Q: The target is the YfhG lipoprotein from Pseudomonadota: MMTRTSLAGMATCALLLGACAAKPSTQTPVLVQTPPRVVVVADPQLTELLAYQSAVRLMTPSELVKAQLDLAKADHAPHNTIRRAMLQATVRGAGDLARAQALLEPLATATGKDGQLLAPLVQLLSSQYAELRRQEESIDKLNGQLRDAQRRIEQLNEKLEALKNIERSLSVRPAAGAPK

The starting design is this minibinder: NEELRKAYDDYIAIMITLEIVSKSEYDYAVKQGDEKLAKVVYESYLANSDSNFKKLMERVKEIQERQSQ

This is the structural model for those sequences.
């Protein structure tokens, strides 16, 4: 058993280089109607969070309440904090987007392997919630302007009716024999 | 009466949920010394509470107008 013999037979390896060029087997295309399979290895924690985001969008109001209550009892690990923010951004009660952003804020700069894994998702969600808040503020401003304009229209109509009544009373003269 | 009772019952259920969730997050924020989160949780609780009360009053008004015609 002379397994410690040096590879002075590297000339054999040169033949193997030629054989490597011949190794593609080459002309038996196996046609499978499916495309070549690409295996993507994703971290299960990220996969579960993305799935949770999709599930929350489909929840009924009662399912959302139950999910909120269940998470109120859960621990404060980062993945649960992200789930709480996702629920709040879906429920969209007054102040919920601000709370969701505040929940995520410490996670955006977290260190360690788990923090670095989640940070891109946290940053994406925080950016999305900030944009949604800007949209809510713009809608609230427009609604206020609309109510203001409606109130002004009502005030102008009241003044117009008052002027019409004054003009009518100045033009009306009791006729002789009019019932009274 | 039954419509008004349901409106109040729905409102109470929402407020109980809001209080449980908000207290849990507020207590955690205080425990962590996260004053910013505690403030946001408290302010959002107040805003949400006010919004839910206004929604109740609108629903009550609509029920009463429909019943009185």
């Amino acid at each position: 058993m002379m397994t410690r013999t040096s590879l002075a037979g590297m000339a054999t390896c040169a033949l193997l280089l030629g054989a490597c060029a011949a190794k593609p087997s080459t002309q038996t295309p196996v046609l499978v109607q499916t495309p070549p399979r690409v295996v993507v290895v994703a971290d299960p924690q990220l996969t579960e969070l993305l799935a949770y985001q999709s599930a929350v969008r489909l929840m009924t109001p009662s399912e959302l309440v139950k999910a909120q209550l269940d998470l109120a009892k859960a621990d404060h690990a980062p993945h649960n904090t992200i789930r709480r923010a996702m629920l709040q951004a879906t429920v969209r009660g007054a102040g919920d987007l601000a709370r969701a952003q505040a929940l995520l804020e410490p996670l955006a700069t977290a260190t360690g392997k788990d923090g670095q894994l989640l940070a891109p998702l946290v940053q994406l969600l925080s950016s999305q919630y900030a944009e949604l808040r800007r949209q809510e503020e713009s809608i609230d401003k427009l609604n206020g302007q609309l109510r203001d304009a409606q109130r002004r229209i009502e005030q102008l109509n009241e003044k117009l009716e008052a002027l019409k009544n004054i003009e009518r009373s100045l033009s009306v003269r009791p006729a002789a024999g009019a019932p009274k | 009466n039954e419509e008004l009772r349901k409106a109040y019952d729905d409102y109470i259920a929402i407020m109980i949920t809001l209080e449980i969730v908000s207290k849990s997050e507020y207590d955690y924020a205080v425990k962590q010394g996260d004053e910013k989160l505690a403030k946001v949780v408290y302010e959002s609780y107040l805003a949400n509470s006010d919004s839910n009360f206004k929604k109740l009053m609108e629903r009550v008004k609509e029920i009463q107008e429909r019943q009185s015609q």

A: All structures and binding outcomes here are computational predictions, and none has been measured.

Q: In the first round, how do S22A and A47K together affect recognition of the target?

A: Predicted recognition improves. In the binder's first helix, Ala22 gives up serine's hydrogen bond to target Arg99. In the second, Lys47 rests against target Ala94, as alanine did. Binder Ser44 switches its hydrogen bond from Arg99 to the backbone of target Gly95, and binder Thr17 gains contact with target Gln68. Neither edit can be credited alone, and both enter the parent sequence, the best design so far.

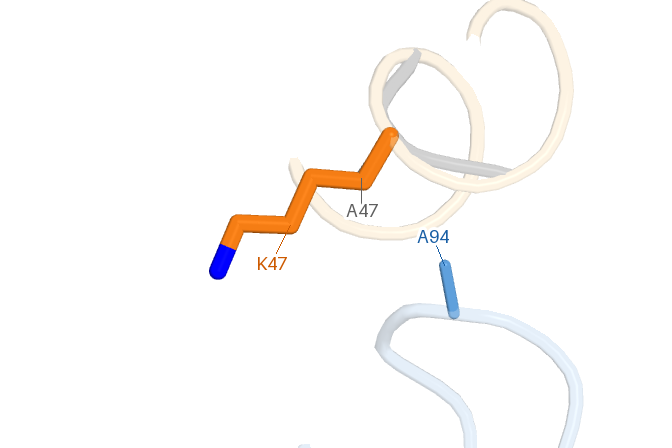
A47K beside target Ala94, with the old binder laid onto the new pose, the old side chain gray, the new one orange and target residues blue. These views use one predicted model apiece and draw its polar contacts as dashes; only those that persist from model to model count as bonds in the text.

Q: Does the I20A variant bind more tightly or more loosely than that parent sequence?

A: Far more loosely, the prediction says. Binder Ile20 lies against target Leu69, and with alanine no reliable binding arrangement emerges. A methyl group probably cannot fill that hydrophobic contact. Ile20 stays.

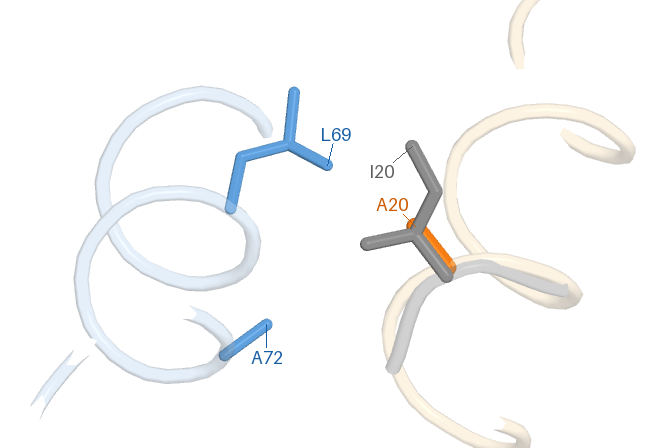
I20A with target Leu69 and Ala72.

Q: If I introduce V21S, does binding go down?

A: No, it is predicted to hold steady. Binder Val21 touches target Gln68, whereas serine hydrogen-bonds to target Arg99. Binder Ser24 gains a hydrogen bond to target His76 but loses its packing with Ala72, and binder Val41 loses touch with Arg99. The changes may cancel out, and the edit is not adopted.

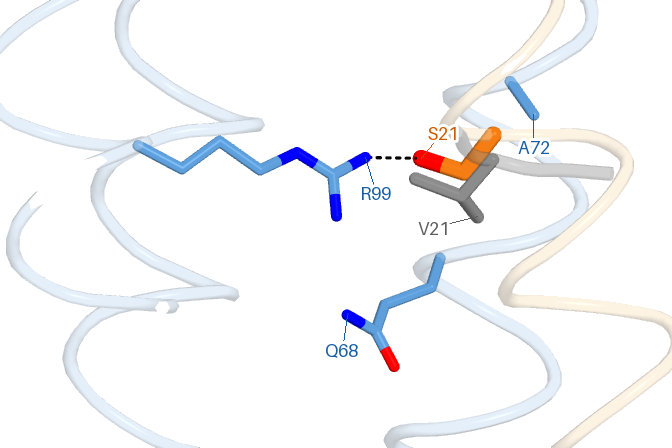
V21S with target Gln68, Ala72 and Arg99.

Q: Is the combination of S24W, K36N and L37Y bad news for binding?

A: Yes, very bad news in the model, and the binder docks differently. In the parent sequence, Ser24 hydrogen-bonds to the backbone of target Ala72, Lys36 forms a salt bridge with target Glu105, and Leu37 meets target Ala102 and Leu103. Now Trp24 lies by target Leu50, Ala51 and Ser54, Asn36 bonds to Gln135, and Tyr37 to Arg57 and Gln128. The bulky rings may not fit the original site, though no single edit can be blamed. All are discarded.

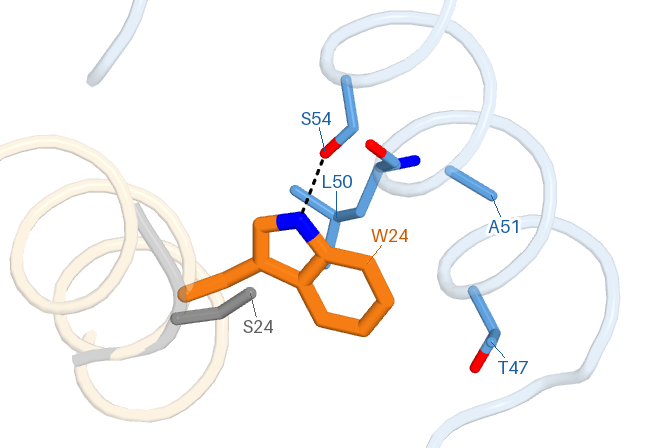
S24W with target Thr47, Leu50, Ala51 and Ser54, the old binder laid onto the new pose.

Q: What does K36F do to recognition?

A: Predicted recognition looks essentially the same. Binder position 36 trades its salt bridge with target Glu105 for an aromatic ring against target Ala102. The charge pair seems dispensable, at least when nonpolar contact replaces it. The parent sequence keeps lysine.

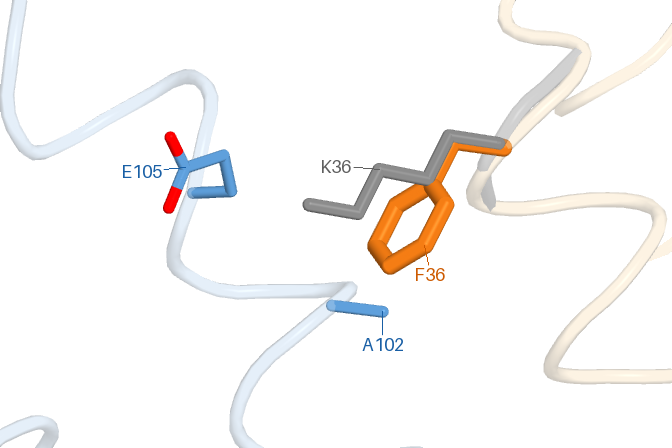
K36F with target Ala102 and Glu105.

Q: With E25D, is binding tighter or looser?

A: Tighter, by prediction. Binder Glu25 hydrogen-bonds to target Gln88 and pairs with Arg99. Aspartate lets go of Gln88 but forms salt bridges with both Arg84 and Arg99, hydrogen-bonds to His76 and touches Leu103. Binder Ser44 loses contact with Arg99. Being one carbon shorter, aspartate apparently holds its negative charge in a better spot among these basic residues. It joins the parent sequence.

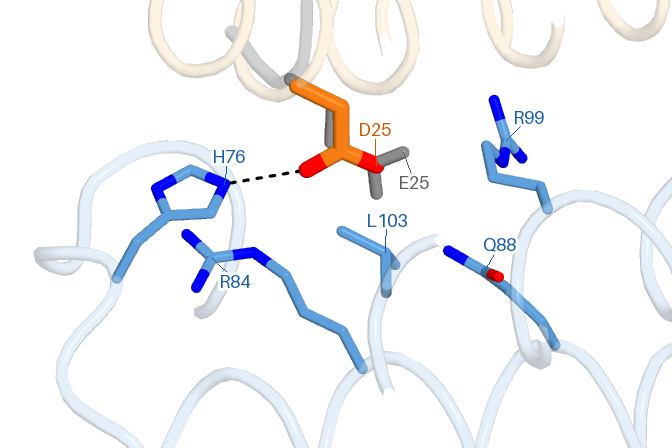
E25D with target His76, Arg84, Gln88, Arg99 and Leu103.

Q: Do I20P, L37V and S51V together lower binding?

A: Yes, predicted binding drops sharply, and no dependable complex appears. Binder Ile20 and Leu37 supplied hydrophobic contacts with target Leu69, Ala102 and Leu103, while binder Ser51 only grazed target Ala94. Proline tends to disrupt a helix and valine has less reach than leucine, so either could contribute. None is kept.

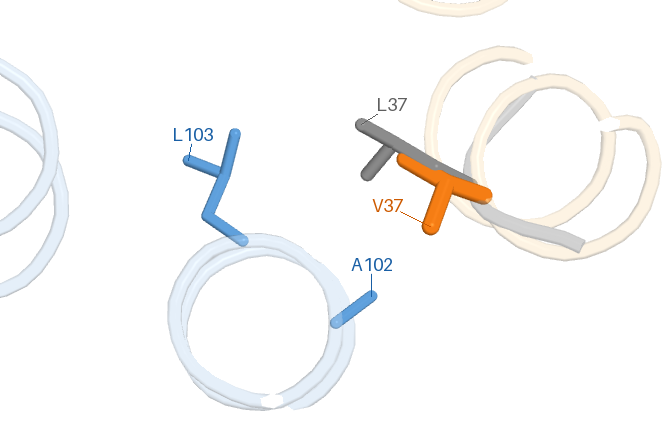
L37V with target Ala102 and Leu103, the variant laid onto the earlier pose.

Q: Do V41T and S44A spell trouble for the binder?

A: Yes, serious trouble is predicted. Binder Thr41 still touches target Arg99, and Ala44 still touches target Gly95, but without a hydroxyl it cannot hydrogen-bond to that backbone. Binder Asp25 also loses target His76, Arg84 and Leu103, picking up Gln88, while binder Lys36 settles against Glu105. The disturbance around Asp25 may explain the cost, though it cannot be assigned to either edit. Both are dropped.

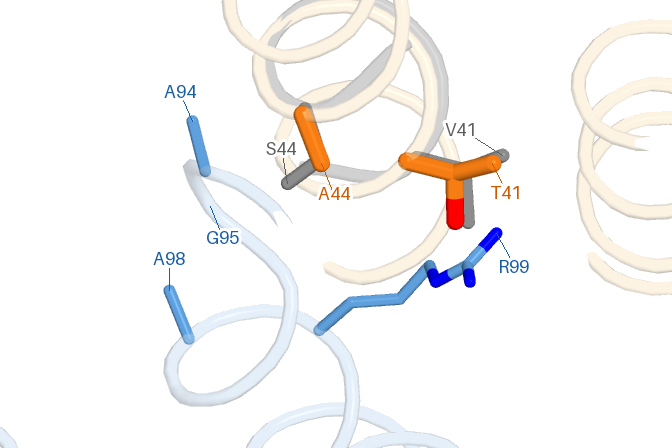
S44A and V41T with target Ala94, Gly95, Ala98 and Arg99.

Q: How does D34N affect recognition?

A: The model shows essentially no change. This residue sits in the loop between the binder's helices and only brushes target Pro106, charged or not. Binder Lys36 gains packing with target Glu105, and binder Asp25 loses its salt bridge to Arg99, with no evident net cost. The parent sequence stands.

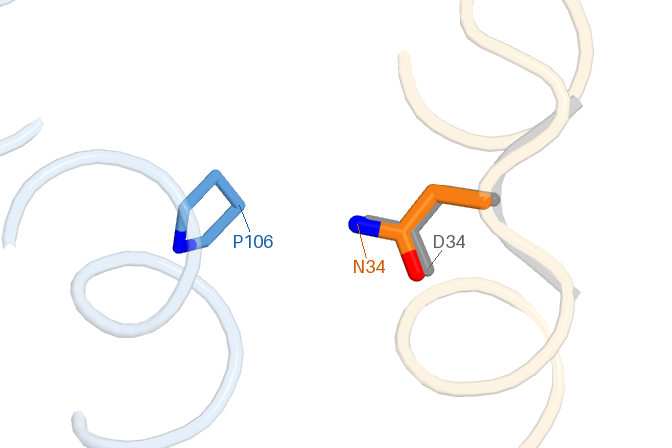
D34N beside target Pro106.

Q: Does a variant with Y28E and Q64L hold on more tightly or more loosely?

A: Much more loosely, as computed, with no trustworthy placement on the target. Binder Tyr28 leaned against target His76, while binder Gln64 had no lasting contact. Losing the aromatic ring is the likelier cause, but the edits are not tested separately. Neither is retained.

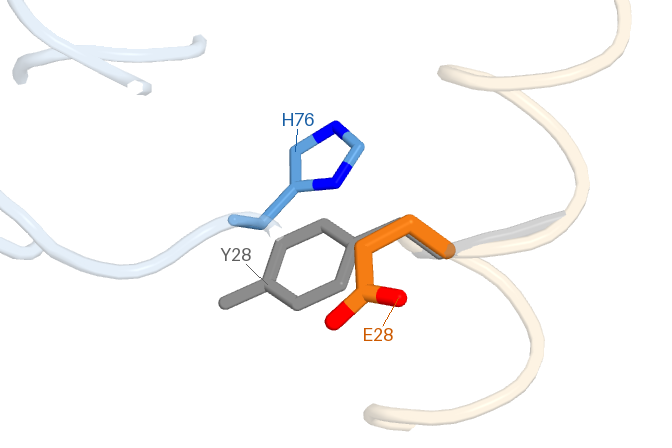
Y28E with target His76, the variant laid onto the earlier pose.

Q: If I make V40Q and K47E, does binding fall?

A: Yes, it is predicted to fall steeply, leaving no convincing complex. Binder Val40 sat against target Ala98 and Ala102, a nonpolar surface that probably suits glutamine poorly. K47E reverses the binder's charge beside target Ala94. Either might be responsible, and both are rejected.

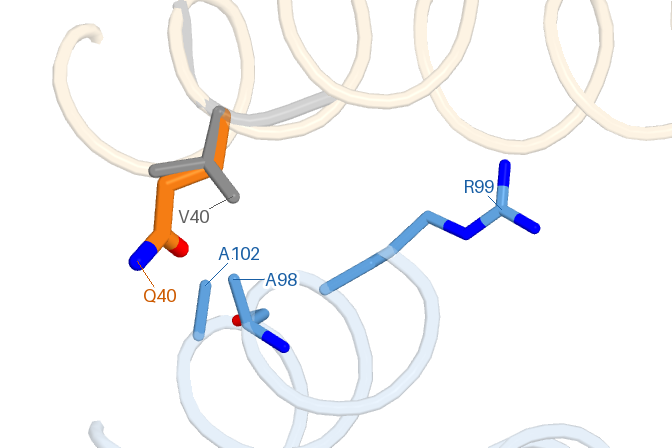
V40Q with target Ala98, Arg99 and Ala102, the variant laid onto the earlier pose.

Q: Is L37I bad news?

A: Yes, the predicted loss is large. Binder Leu37 contacts target Ala102 and Leu103, whereas isoleucine touches Ala102 and Pro106. Binder Asp25 also loses its links to target His76 and Arg84. Isoleucine is the same size but branches nearer the backbone, so leucine's particular shape seems to matter, perhaps by helping to seat Asp25. Leucine stays.

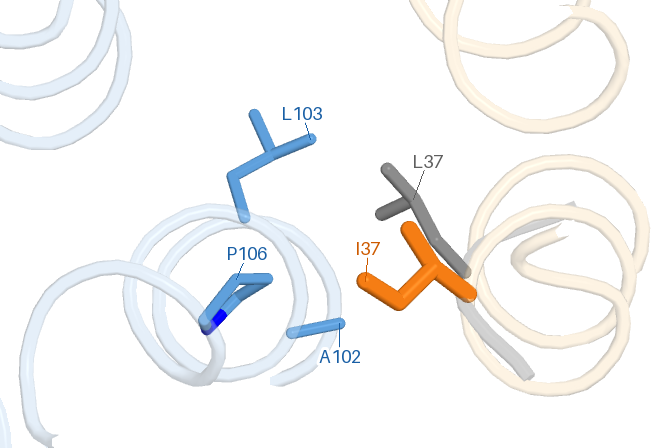
L37I with target Ala102, Leu103 and Pro106.

Q: What happens to recognition with I20F, Y28Q and L37Q?

A: Predicted recognition suffers badly, and the model cannot place the binder with any certainty. The edits enlarge the side chain facing target Leu69, remove the ring against target His76 and put a polar amide by target Ala102 and Leu103. Their shares of the loss are unknown, and the parent sequence is unchanged.

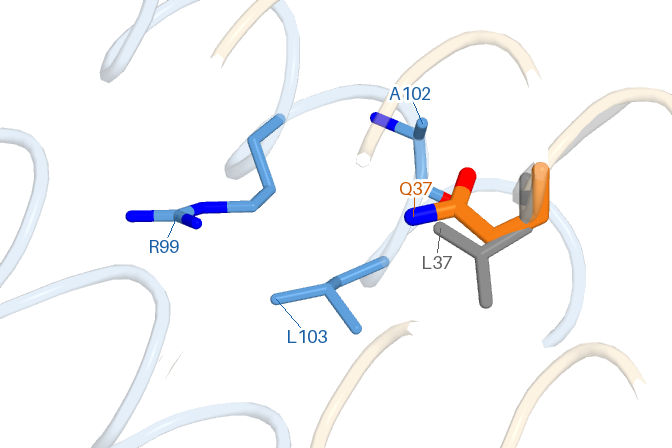
L37Q with target Arg99, Ala102 and Leu103, the variant laid onto the earlier pose.

Q: Do V21S, S49T and D50E make binding tighter or looser?

A: Tighter, in the prediction. Binder position 21 leaves target Gln68 and, as serine, hydrogen-bonds to target Arg99 through both side chain and backbone. Binder positions 49 and 50 make no persistent target contact before or after. Binder Thr17 gains contact with target Val65, and Asp25 fits against Arg99, while binder Ser44 loses its bond to Gly95 and Asn48 loses touch with Ala94.

Serine may work well alongside Asp25, but V21S alone was neutral when Glu25 was present, so the credit stays with the group. All three enter the parent sequence.

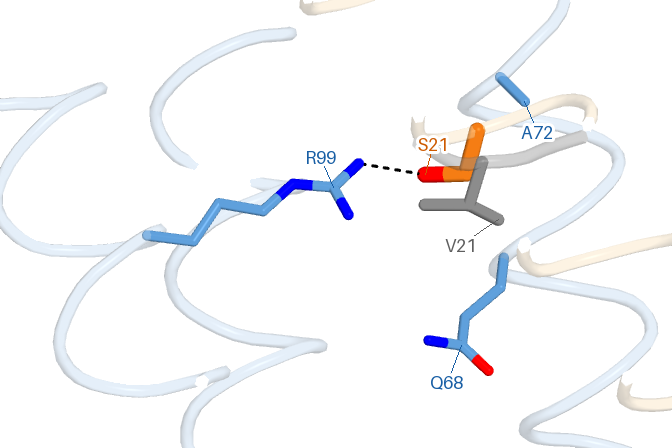
V21S with target Gln68, Ala72 and Arg99.

Q: Does binding go down with T17V?

A: No, it is expected to hold steady. Binder Thr17 touches target Val65, Gln68 and Leu69, and the similarly shaped valine keeps Gln68 and Leu69. The hydroxyl therefore seems unimportant. Threonine remains.

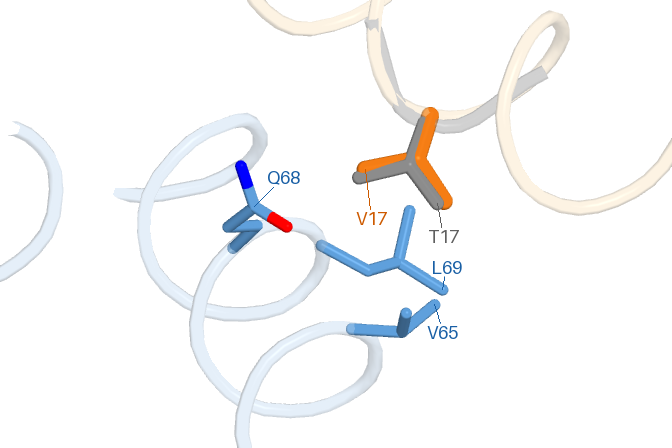
T17V with target Val65, Gln68 and Leu69.

Q: Are S24G and D34E bad news for binding?

A: Yes, very bad by prediction, with no credible docking. Binder Ser24 nestled against target Ala72 and hydrogen-bonded to its backbone. Glycine removes that side chain and tends to loosen a helix. Binder Asp34 only skimmed target Pro106, so S24G is the stronger suspect, though unproven. Neither is carried forward.

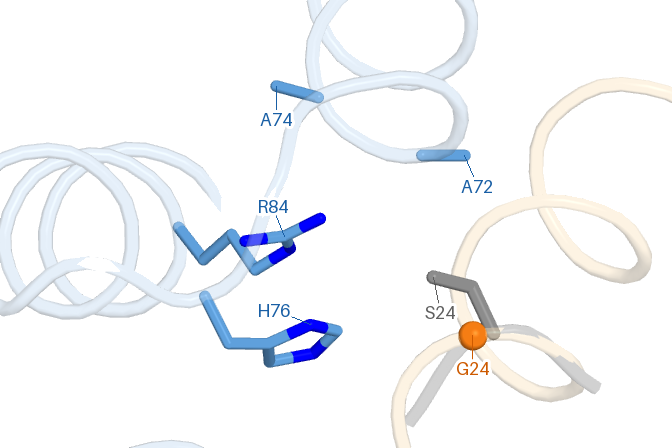
S24G with target Ala72, Ala74, His76 and Arg84, the variant laid onto the earlier pose.

Q: Which design is best overall?

A: The one carrying V21S, S22A, E25D, A47K, S49T and D50E. It is predicted to bind far better than the start, with a confidently modelled interface: NEELRKAYDDYIAIMITLEISAKSDYDYAVKQGDEKLAKVVYESYLKNTESNFKKLMERVKEIQERQSQ

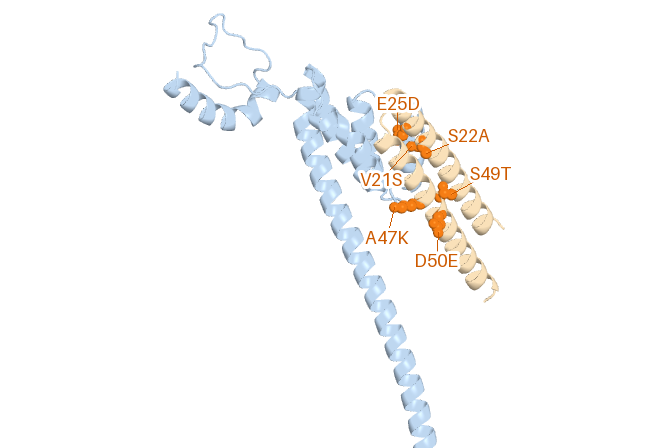
The whole final complex, with the target pale blue, the binder pale orange and side chains that differ from the start as orange spheres.

Q: What does this target want from a binder?

A: The predictions favor a short acidic side chain at binder position 25, among target His76, Arg84 and Arg99, supported by well-fitted hydrophobic residues: isoleucine at 20 against target Leu69, and leucine at 37 against Ala102 and Leu103. Single edits support each of these choices.

With less certainty, because the evidence comes from combined edits, they favor serines at binder positions 21 and 24 to hydrogen-bond with target Arg99 and the Ala72 backbone, an aromatic ring at 28 against His76, and a compact nonpolar residue at 40 over Ala98 and Ala102. Binder Val41, Ser44 and Lys47 are also best preserved. Binder positions 17, 34 and 36 each tolerate a substitution.

Avoid shrinking Ile20, reshaping Leu37 even to isoleucine, and changes that pull Asp25 away from target His76 and Arg84.